The target is a DUF3077 domain-containing protein from Enterobacteriaceae.

Target sequence: MEDKKFEVDAGVEKEIIECFIGFIPPDTLPQLTEVAARMMAAAAIDKAVEMGKELNLTPEEAINRLLISLKYGHEMLERGETIH

Starting minibinder sequence: MSFEERAERILEEAAEFLEERGVSKRSREEAVEVLRSRIYSKVFNKDFIADLFAAGLSDDPEEAFRIFKERREEMWRVFREINEEFREILERQ

Predicted complex (target, then binder):
Amino acid sequence: MEDKKFEVDAGVEKEIIECFIGFIPPDTLPQLTEVAARMMAAAAIDKAVEMGKELNLTPEEAINRLLISLKYGHEMLERGETIH
Amino acid sequence: MSFEERAERILEEAAEFLEERGVSKRSREEAVEVLRSRIYSKVFNKDFIADLFAAGLSDDPEEAFRIFKERREEMWRVFREINEEFREILERQ
Repeated sequence: MEDKKFEVDAGVEKEIIECFIGFIPPDTLPQLTEVAARMMAAAAIDKAVEMGKELNLTPEEAINRLLISLKYGHEMLERGETIH
Repeated sequence: MSFEERAERILEEAAEFLEERGVSKRSREEAVEVLRSRIYSKVFNKDFIADLFAAGLSDDPEEAFRIFKERREEMWRVFREINEEFREILERQ
């Protein structure tokens, strides 16, 4: 929490934002979609770093786990919508 | 950069985006306030984010799917509310 030298990798942040866009209803106004996805990504990154400290993860490790979780959720929902 | 700093920067960019499209100052300020209050209180929820984080770590695919589906449905309900308010603001200008 107190280590302010870590900057979120722009590529990773972009991937997280894209995952959240996929979680937003497709009929949402484009202006709201982009703003909301970016705010959710910022909040999720902050929370993941906080939770990662409890698991003895570095901020980078926690953020990467967040990204993996979001990508997994996307894949699961796509399969569920197609199969179920 | 802290979450609050990132969020305010994003909101400033949203206001600039609306300004470029001719949205009045009053309507831009109203839209930003809807986004600030709704995102902070409805979407950013420690249980919501924690559940997504935990679901990705799960060894049980059915449990992970259930959690993601429930959280997406909840998010969709919240976004429908926000979307209606946002649309009304844009239509009033």

All structures and effects on binding here are computed predictions, presumably reasonable but not measured.

## Variant 1: p.Ile49Asp

Binder Ile49, in helix 3, rests against target Ala44 and Lys47. The p.Ile49Asp variant's predicted grip on the target is no tighter or looser than before. Aspartate touches only Lys47, whose opposite charge may offset the lost nonpolar contact. The parent sequence, meaning the best design so far, stays unchanged.

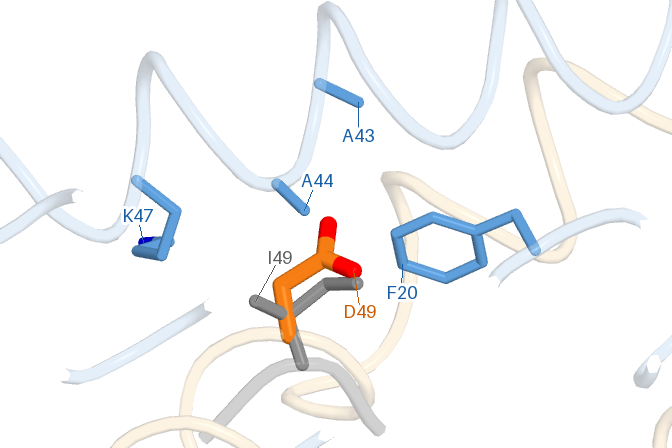
The p.Ile49Asp edit, with the old side chain in gray, the new one in orange, and target Phe20, Ala43, Ala44 and Lys47 in blue. These views use one predicted model apiece and draw its polar contacts as dashes; a bond that most other predictions lack is treated as absent in the text.

## Variant 2: p.Trp76His

In helix 4, binder Trp76 hydrogen-bonds to the backbone of target Phe23 and covers the Ile24, Pro25 and Pro26 loop. The variant's predicted affinity is maintained. Histidine retains only Pro25, while binder Lys69 gains target Leu77, possibly compensating. The edit is not kept.

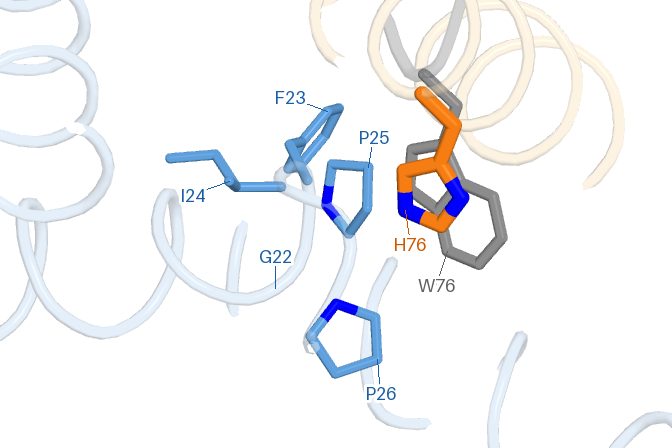
The p.Trp76His edit beside target Phe23, Ile24, Pro25 and Pro26.

## Variant 3: p.Arg21His

Binder Arg21, in helix 1, grazes target Gln31. Binding under p.Arg21His is predicted to be preserved. Histidine makes no stable contact, which suggests a peripheral position. The parent sequence retains arginine.

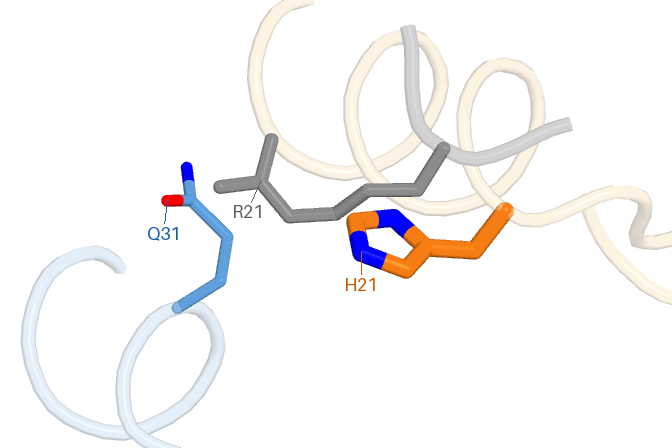
The p.Arg21His edit near target Gln31.

## Variant 4: p.Met75Tyr and p.Asn83Ile

Within helix 4, binder Met75 lies against target Phe23 and Met40, and binder Asn83 against target Thr28. After these edits, the computed affinity is lower. The binder cannot be placed reliably, so contacts offer no explanation and neither edit can be singled out. Both are dropped.

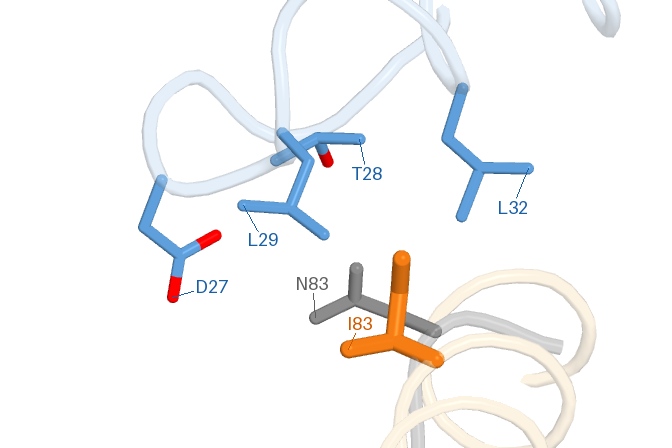
The p.Asn83Ile edit with target Asp27, Thr28, Leu29 and Leu32.

## Variant 5: p.Phe65Glu

Binder Phe65, in helix 4, touches target Met76. The p.Phe65Glu variant's modelled grip is about as tight as before. Glutamate still reaches Met76, so its short hydrocarbon stretch may suffice for this limited contact. Phenylalanine stays in the parent sequence.

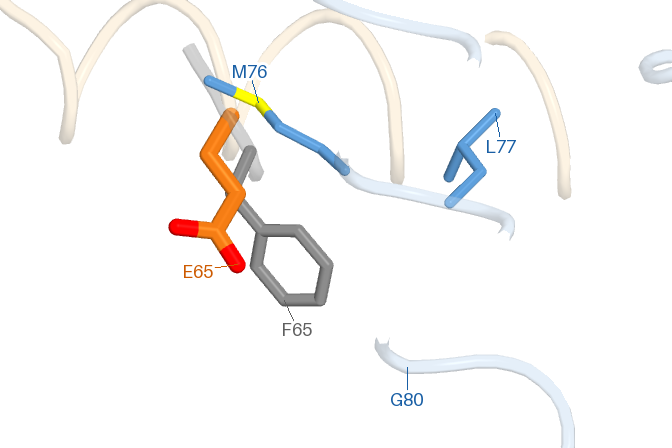
The p.Phe65Glu edit with target Met76, Leu77 and Gly80.

## Variant 6: p.Ala7Ile and p.Leu57Ala

Binder Ala7, in helix 1, scarcely reaches target Met39, while binder Leu57, in helix 3, leans on target Arg65. The variant's predicted affinity increases. Ile7 now packs against Met39, and Ala57 only brushes target Ser69. Isoleucine may fill a nonpolar gap and alanine may relieve crowding, but this comparison cannot separate them. Both edits enter the parent sequence.

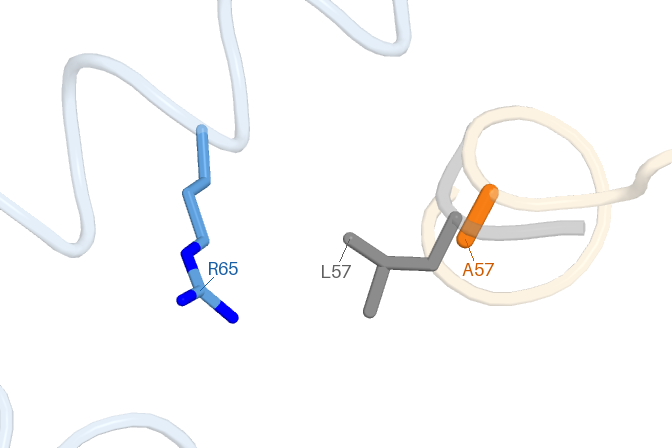
The p.Leu57Ala edit beside target Arg65.

## Variant 7: p.Gly56Ala and p.Met75Phe

Binder Gly56, in helix 3, skims target Ser69 and Tyr72, and binder Met75 contacts target Phe23 and Met40. Binding under these edits is predicted to be impaired. Ala56 meets Ser69 and Phe75 keeps methionine's partners, but binder Phe48 and Leu52 lose target Phe23, and Leu52 also loses target Phe20. Added bulk at either site may displace helix 3. Neither edit is kept.

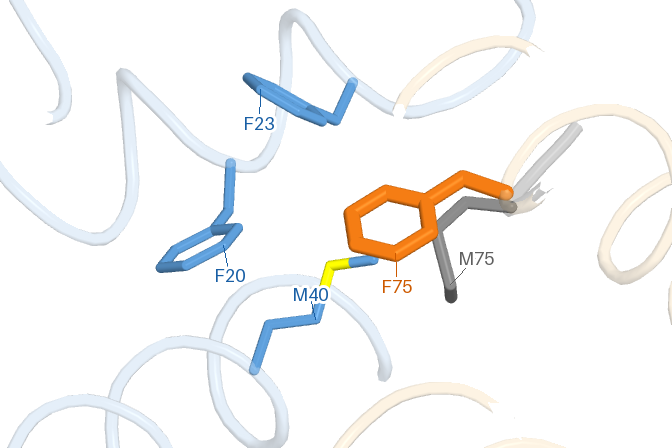
The p.Met75Phe edit with target Phe20, Phe23 and Met40.

## Variant 8: p.Ile49Arg and p.Asp60Ala

Binder Ile49 contacts target Ala44 and Lys47, and Asp60, in a binder loop, lightly touches target Tyr72. After these edits, the expected affinity is lower. Arg49 lies against target Ala43 and Lys47, and Ala60 has no lasting partner. Binder Phe48 and Leu52 again leave target Phe23, although helix 2 gains some contacts. A positive charge beside Lys47 may be unfavorable, but the loop edit could also be responsible. Both are dropped.

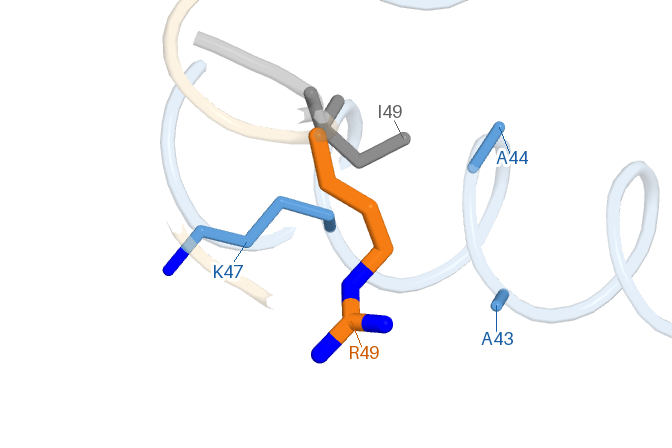
The p.Ile49Arg edit with target Ala43, Ala44 and Lys47.

## Variant 9: p.Ala57Leu

Binder Ala57, which just reaches target Ser69, reverts to leucine while Ile7 remains. The variant's predicted grip is looser than before. Leucine makes only glancing contact with target Arg65 and Ser69, so its bulk seems to find no useful fit. This isolates position 57 and indicates that alanine helps, at least alongside Ile7. The parent sequence keeps Ala57.

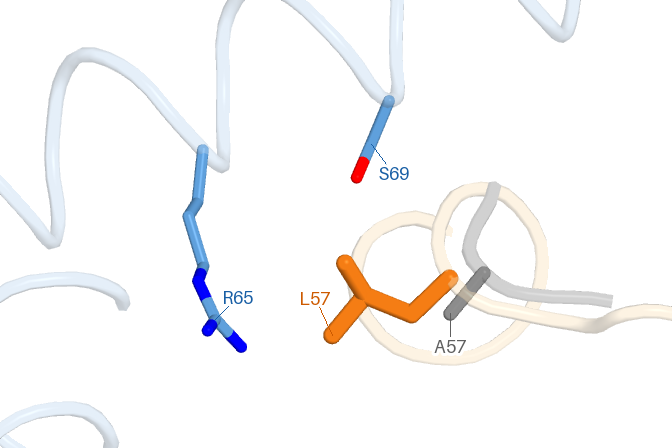
The p.Ala57Leu edit near target Arg65 and Ser69.

## Variant 10: p.Phe65Glu

In the current parent sequence, binder Phe65 spreads across target Met76, Leu77, Gly80 and His84. The p.Phe65Glu variant's computed affinity decreases. Glutamate holds only Met76. The same edit is neutral in variant 5, probably because the ring has less contact to lose there, so the cost of an edit can depend on the rest of the design. Phe65 stays.

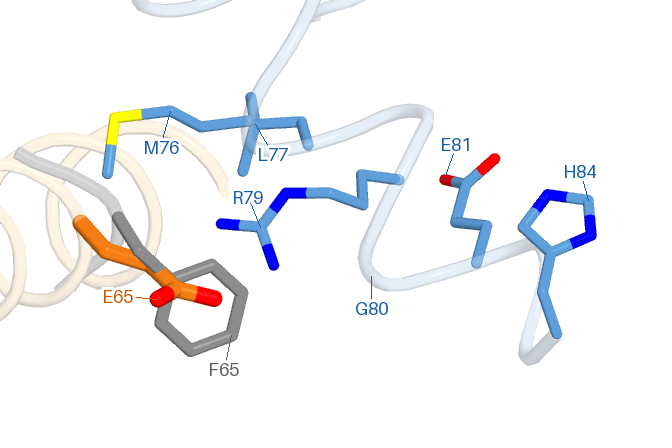
The p.Phe65Glu edit with target Met76, Leu77, Gly80 and His84.

## Variant 11: p.Ala55Tyr and p.Pro61Asp

Binder Ala55, in helix 3, grazes target Tyr72, and binder Pro61, in helix 4, sits at the edge of target Tyr72 and Met76. Modelled binding under these edits is impaired. Asp61 hydrogen-bonds to Tyr72 and meets Met76, while Tyr55 only skims target Ser69 and Tyr72. New backbone hydrogen bonds appear, but binder Leu35 loses target Leu32 and binder Leu52 loses target Phe23. The lost packing may outweigh the polar gains. Neither edit is carried forward.

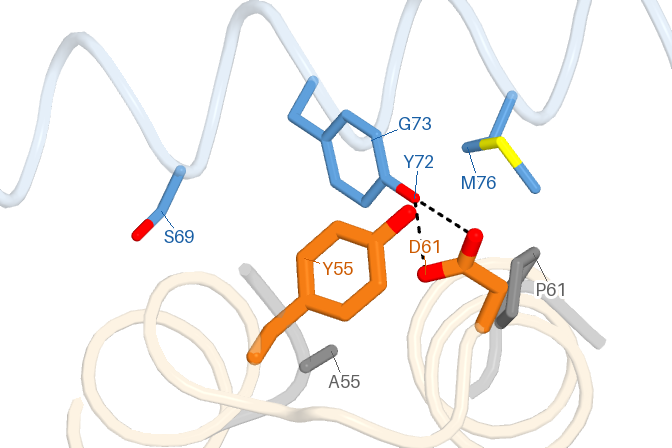
The p.Pro61Asp and p.Ala55Tyr edits with target Ser69, Tyr72 and Met76.

## Variant 12: p.Phe17Arg

Binder Phe17, in helix 1, touches target Gln31 in the starting design but has no consistent partner in the parent sequence. After p.Phe17Arg, the predicted affinity is higher. Arginine forms a salt bridge with target Glu34, and binder Asn83 shifts its hydrogen bond from target Thr28 to the Leu29 backbone. Replacing an idle nonpolar ring with a complementary charge plausibly explains the gain. Arg17 joins the parent sequence.

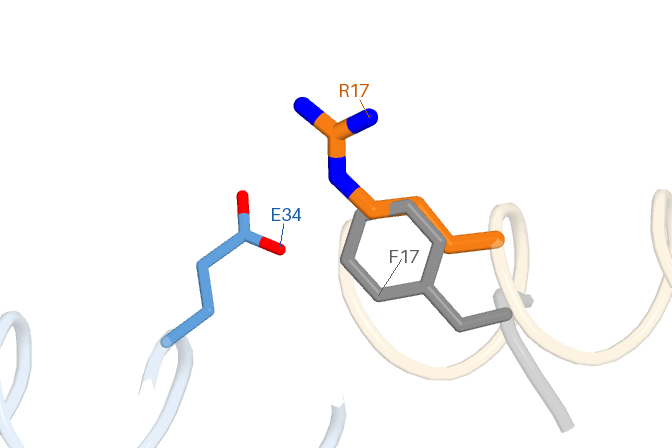
The p.Phe17Arg edit beside target Glu34.

## Variant 13: p.Arg38Phe

Binder Arg38, in helix 2, makes no stable contact with the target. The p.Arg38Phe variant's predicted grip is tighter than before. The ring settles on target Ala36, Met39 and Met40, a nonpolar patch that probably suits phenylalanine better than a charged side chain. Nearby packing rearranges, with binder Leu35 gaining Met39 as binder Phe44 leaves it. Phe38 is carried forward.

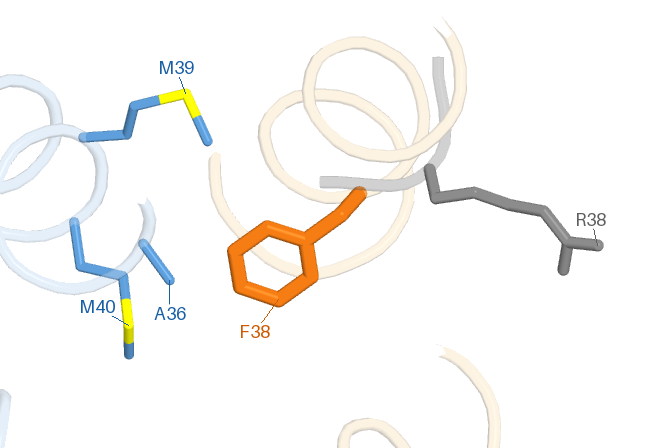
The p.Arg38Phe edit with target Ala36, Met39 and Met40.

## Variant 14: p.Phe68Met

Binder Phe68, in helix 4, sits among target Phe23, Leu70, Gly73, His74 and Leu77. The variant's expected affinity is maintained. Methionine keeps all of these except Leu70, suggesting that a flexible nonpolar chain can stand in for the ring. The parent sequence is unchanged.

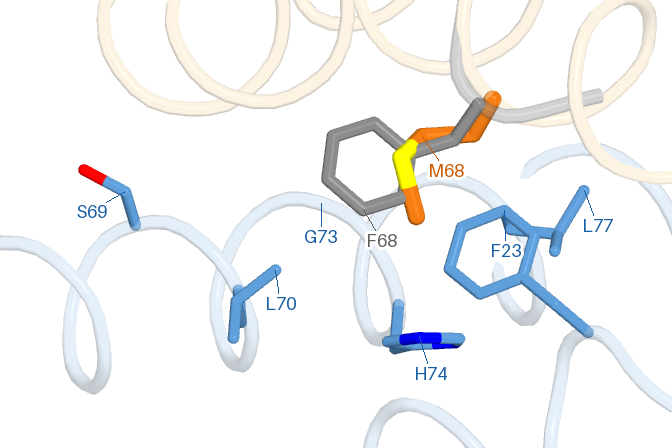
The p.Phe68Met edit with target Phe23, Leu70, Gly73, His74 and Leu77.

## Variant 15: p.Phe44Glu and p.Arg72Gly

Binder Phe44, in helix 2, contacts target Ala43 and Lys47, and its backbone hydrogen-bonds to that lysine. Binder Arg72, in helix 4, lies along target Phe23 and Leu77 and forms a salt bridge with target Glu81. Binding under these edits is predicted to be severely impaired. Glu44 finds no lasting partner, and Gly72 only brushes target Ile83. Both sites lose their packing, the salt bridge disappears, and glycine may weaken the helix, though each edit's share is unknown. Both are dropped.

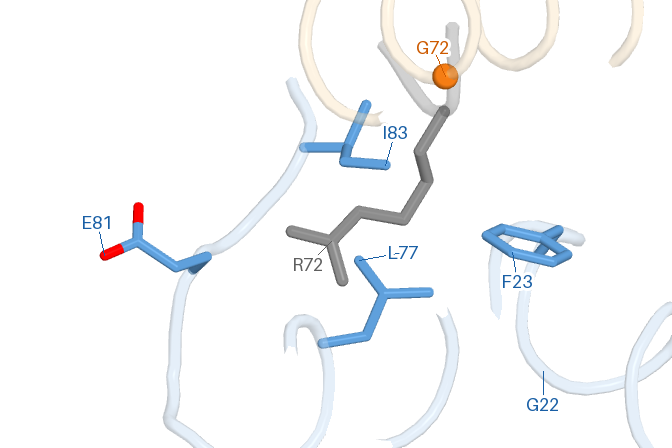
The p.Arg72Gly edit with target Phe23, Leu77, Glu81 and Ile83.

## Variant 16: p.Lys69Arg

Binder Lys69, in helix 4, rests on target Leu77. After p.Lys69Arg, the computed affinity is about the same. Arginine keeps that contact, probably because it also has a long chain with a positive tip. Lysine stays.

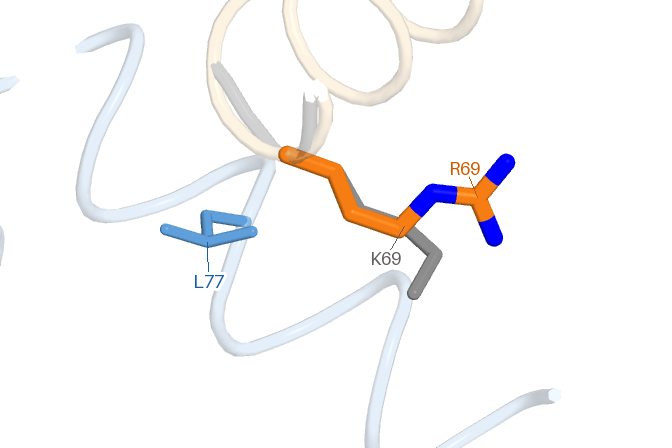
The p.Lys69Arg edit beside target Leu77.

## Variant 17: p.Met75Ile

Binder Met75 spans target Phe23 and Met40. The p.Met75Ile variant's modelled grip is looser than before. Isoleucine reaches only Phe23, and binder Phe48 also loses Met40. Methionine's long, unbranched shape seems to suit this site, consistent with the tyrosine and phenylalanine variants, although those carry second edits. Met75 is retained.

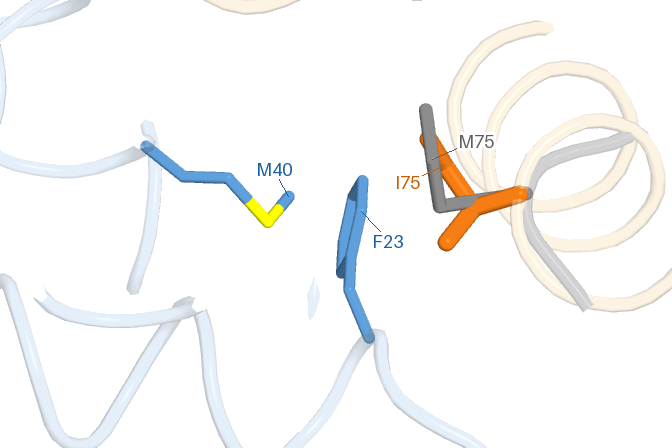
The p.Met75Ile edit with target Phe23 and Met40.

## The final design

The best design combines p.Ala7Ile, p.Phe17Arg, p.Arg38Phe and p.Leu57Ala. It is predicted to bind far better than the start, and its interface is modelled with confidence.

Final sequence: MSFEERIERILEEAAERLEERGVSKRSREEAVEVLRSFIYSKVFNKDFIADLFAAGASDDPEEAFRIFKERREEMWRVFREINEEFREILERQ

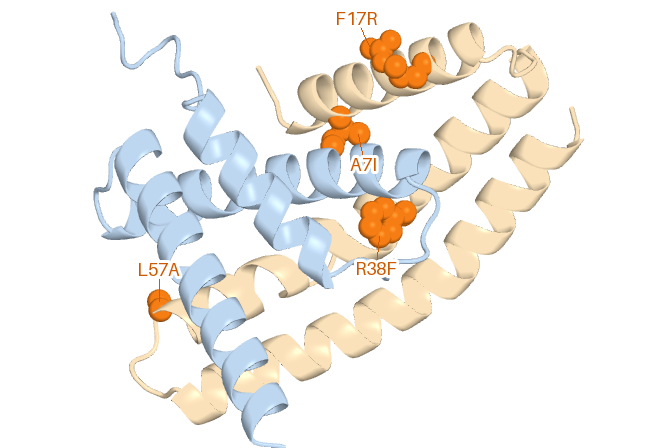
The final complex, with the target in pale blue, the binder in pale orange, and side chains that differ from the start as orange spheres.

## What this target wants from a binder

The predictions favor broad nonpolar coverage. Binder Ile7, Leu35, Phe38 and Ile39 gather around target Met39, while binder Phe48, Leu52, Phe68, Met75 and Trp76 surround target Phe23. On the binder, the preferred side chains are an aromatic ring at 38, methionine at 75, a small residue at 57, and phenylalanine over glutamate at 65 once the ring is broadly engaged. Position 68 accepts phenylalanine or methionine.

Charge is favored where it has a partner, as with binder Arg72 and target Glu81. Binder Arg17 is also favored, although its salt bridge to target Glu34 is not evident in the final model.

The predictions argue against removing binder Phe44 and Arg72 together, and against branched or bulky replacements for Met75. They also disfavor changes that pull binder Leu52 off target Phe23, a loss shared by several variants with weaker predicted binding, even when new hydrogen bonds form.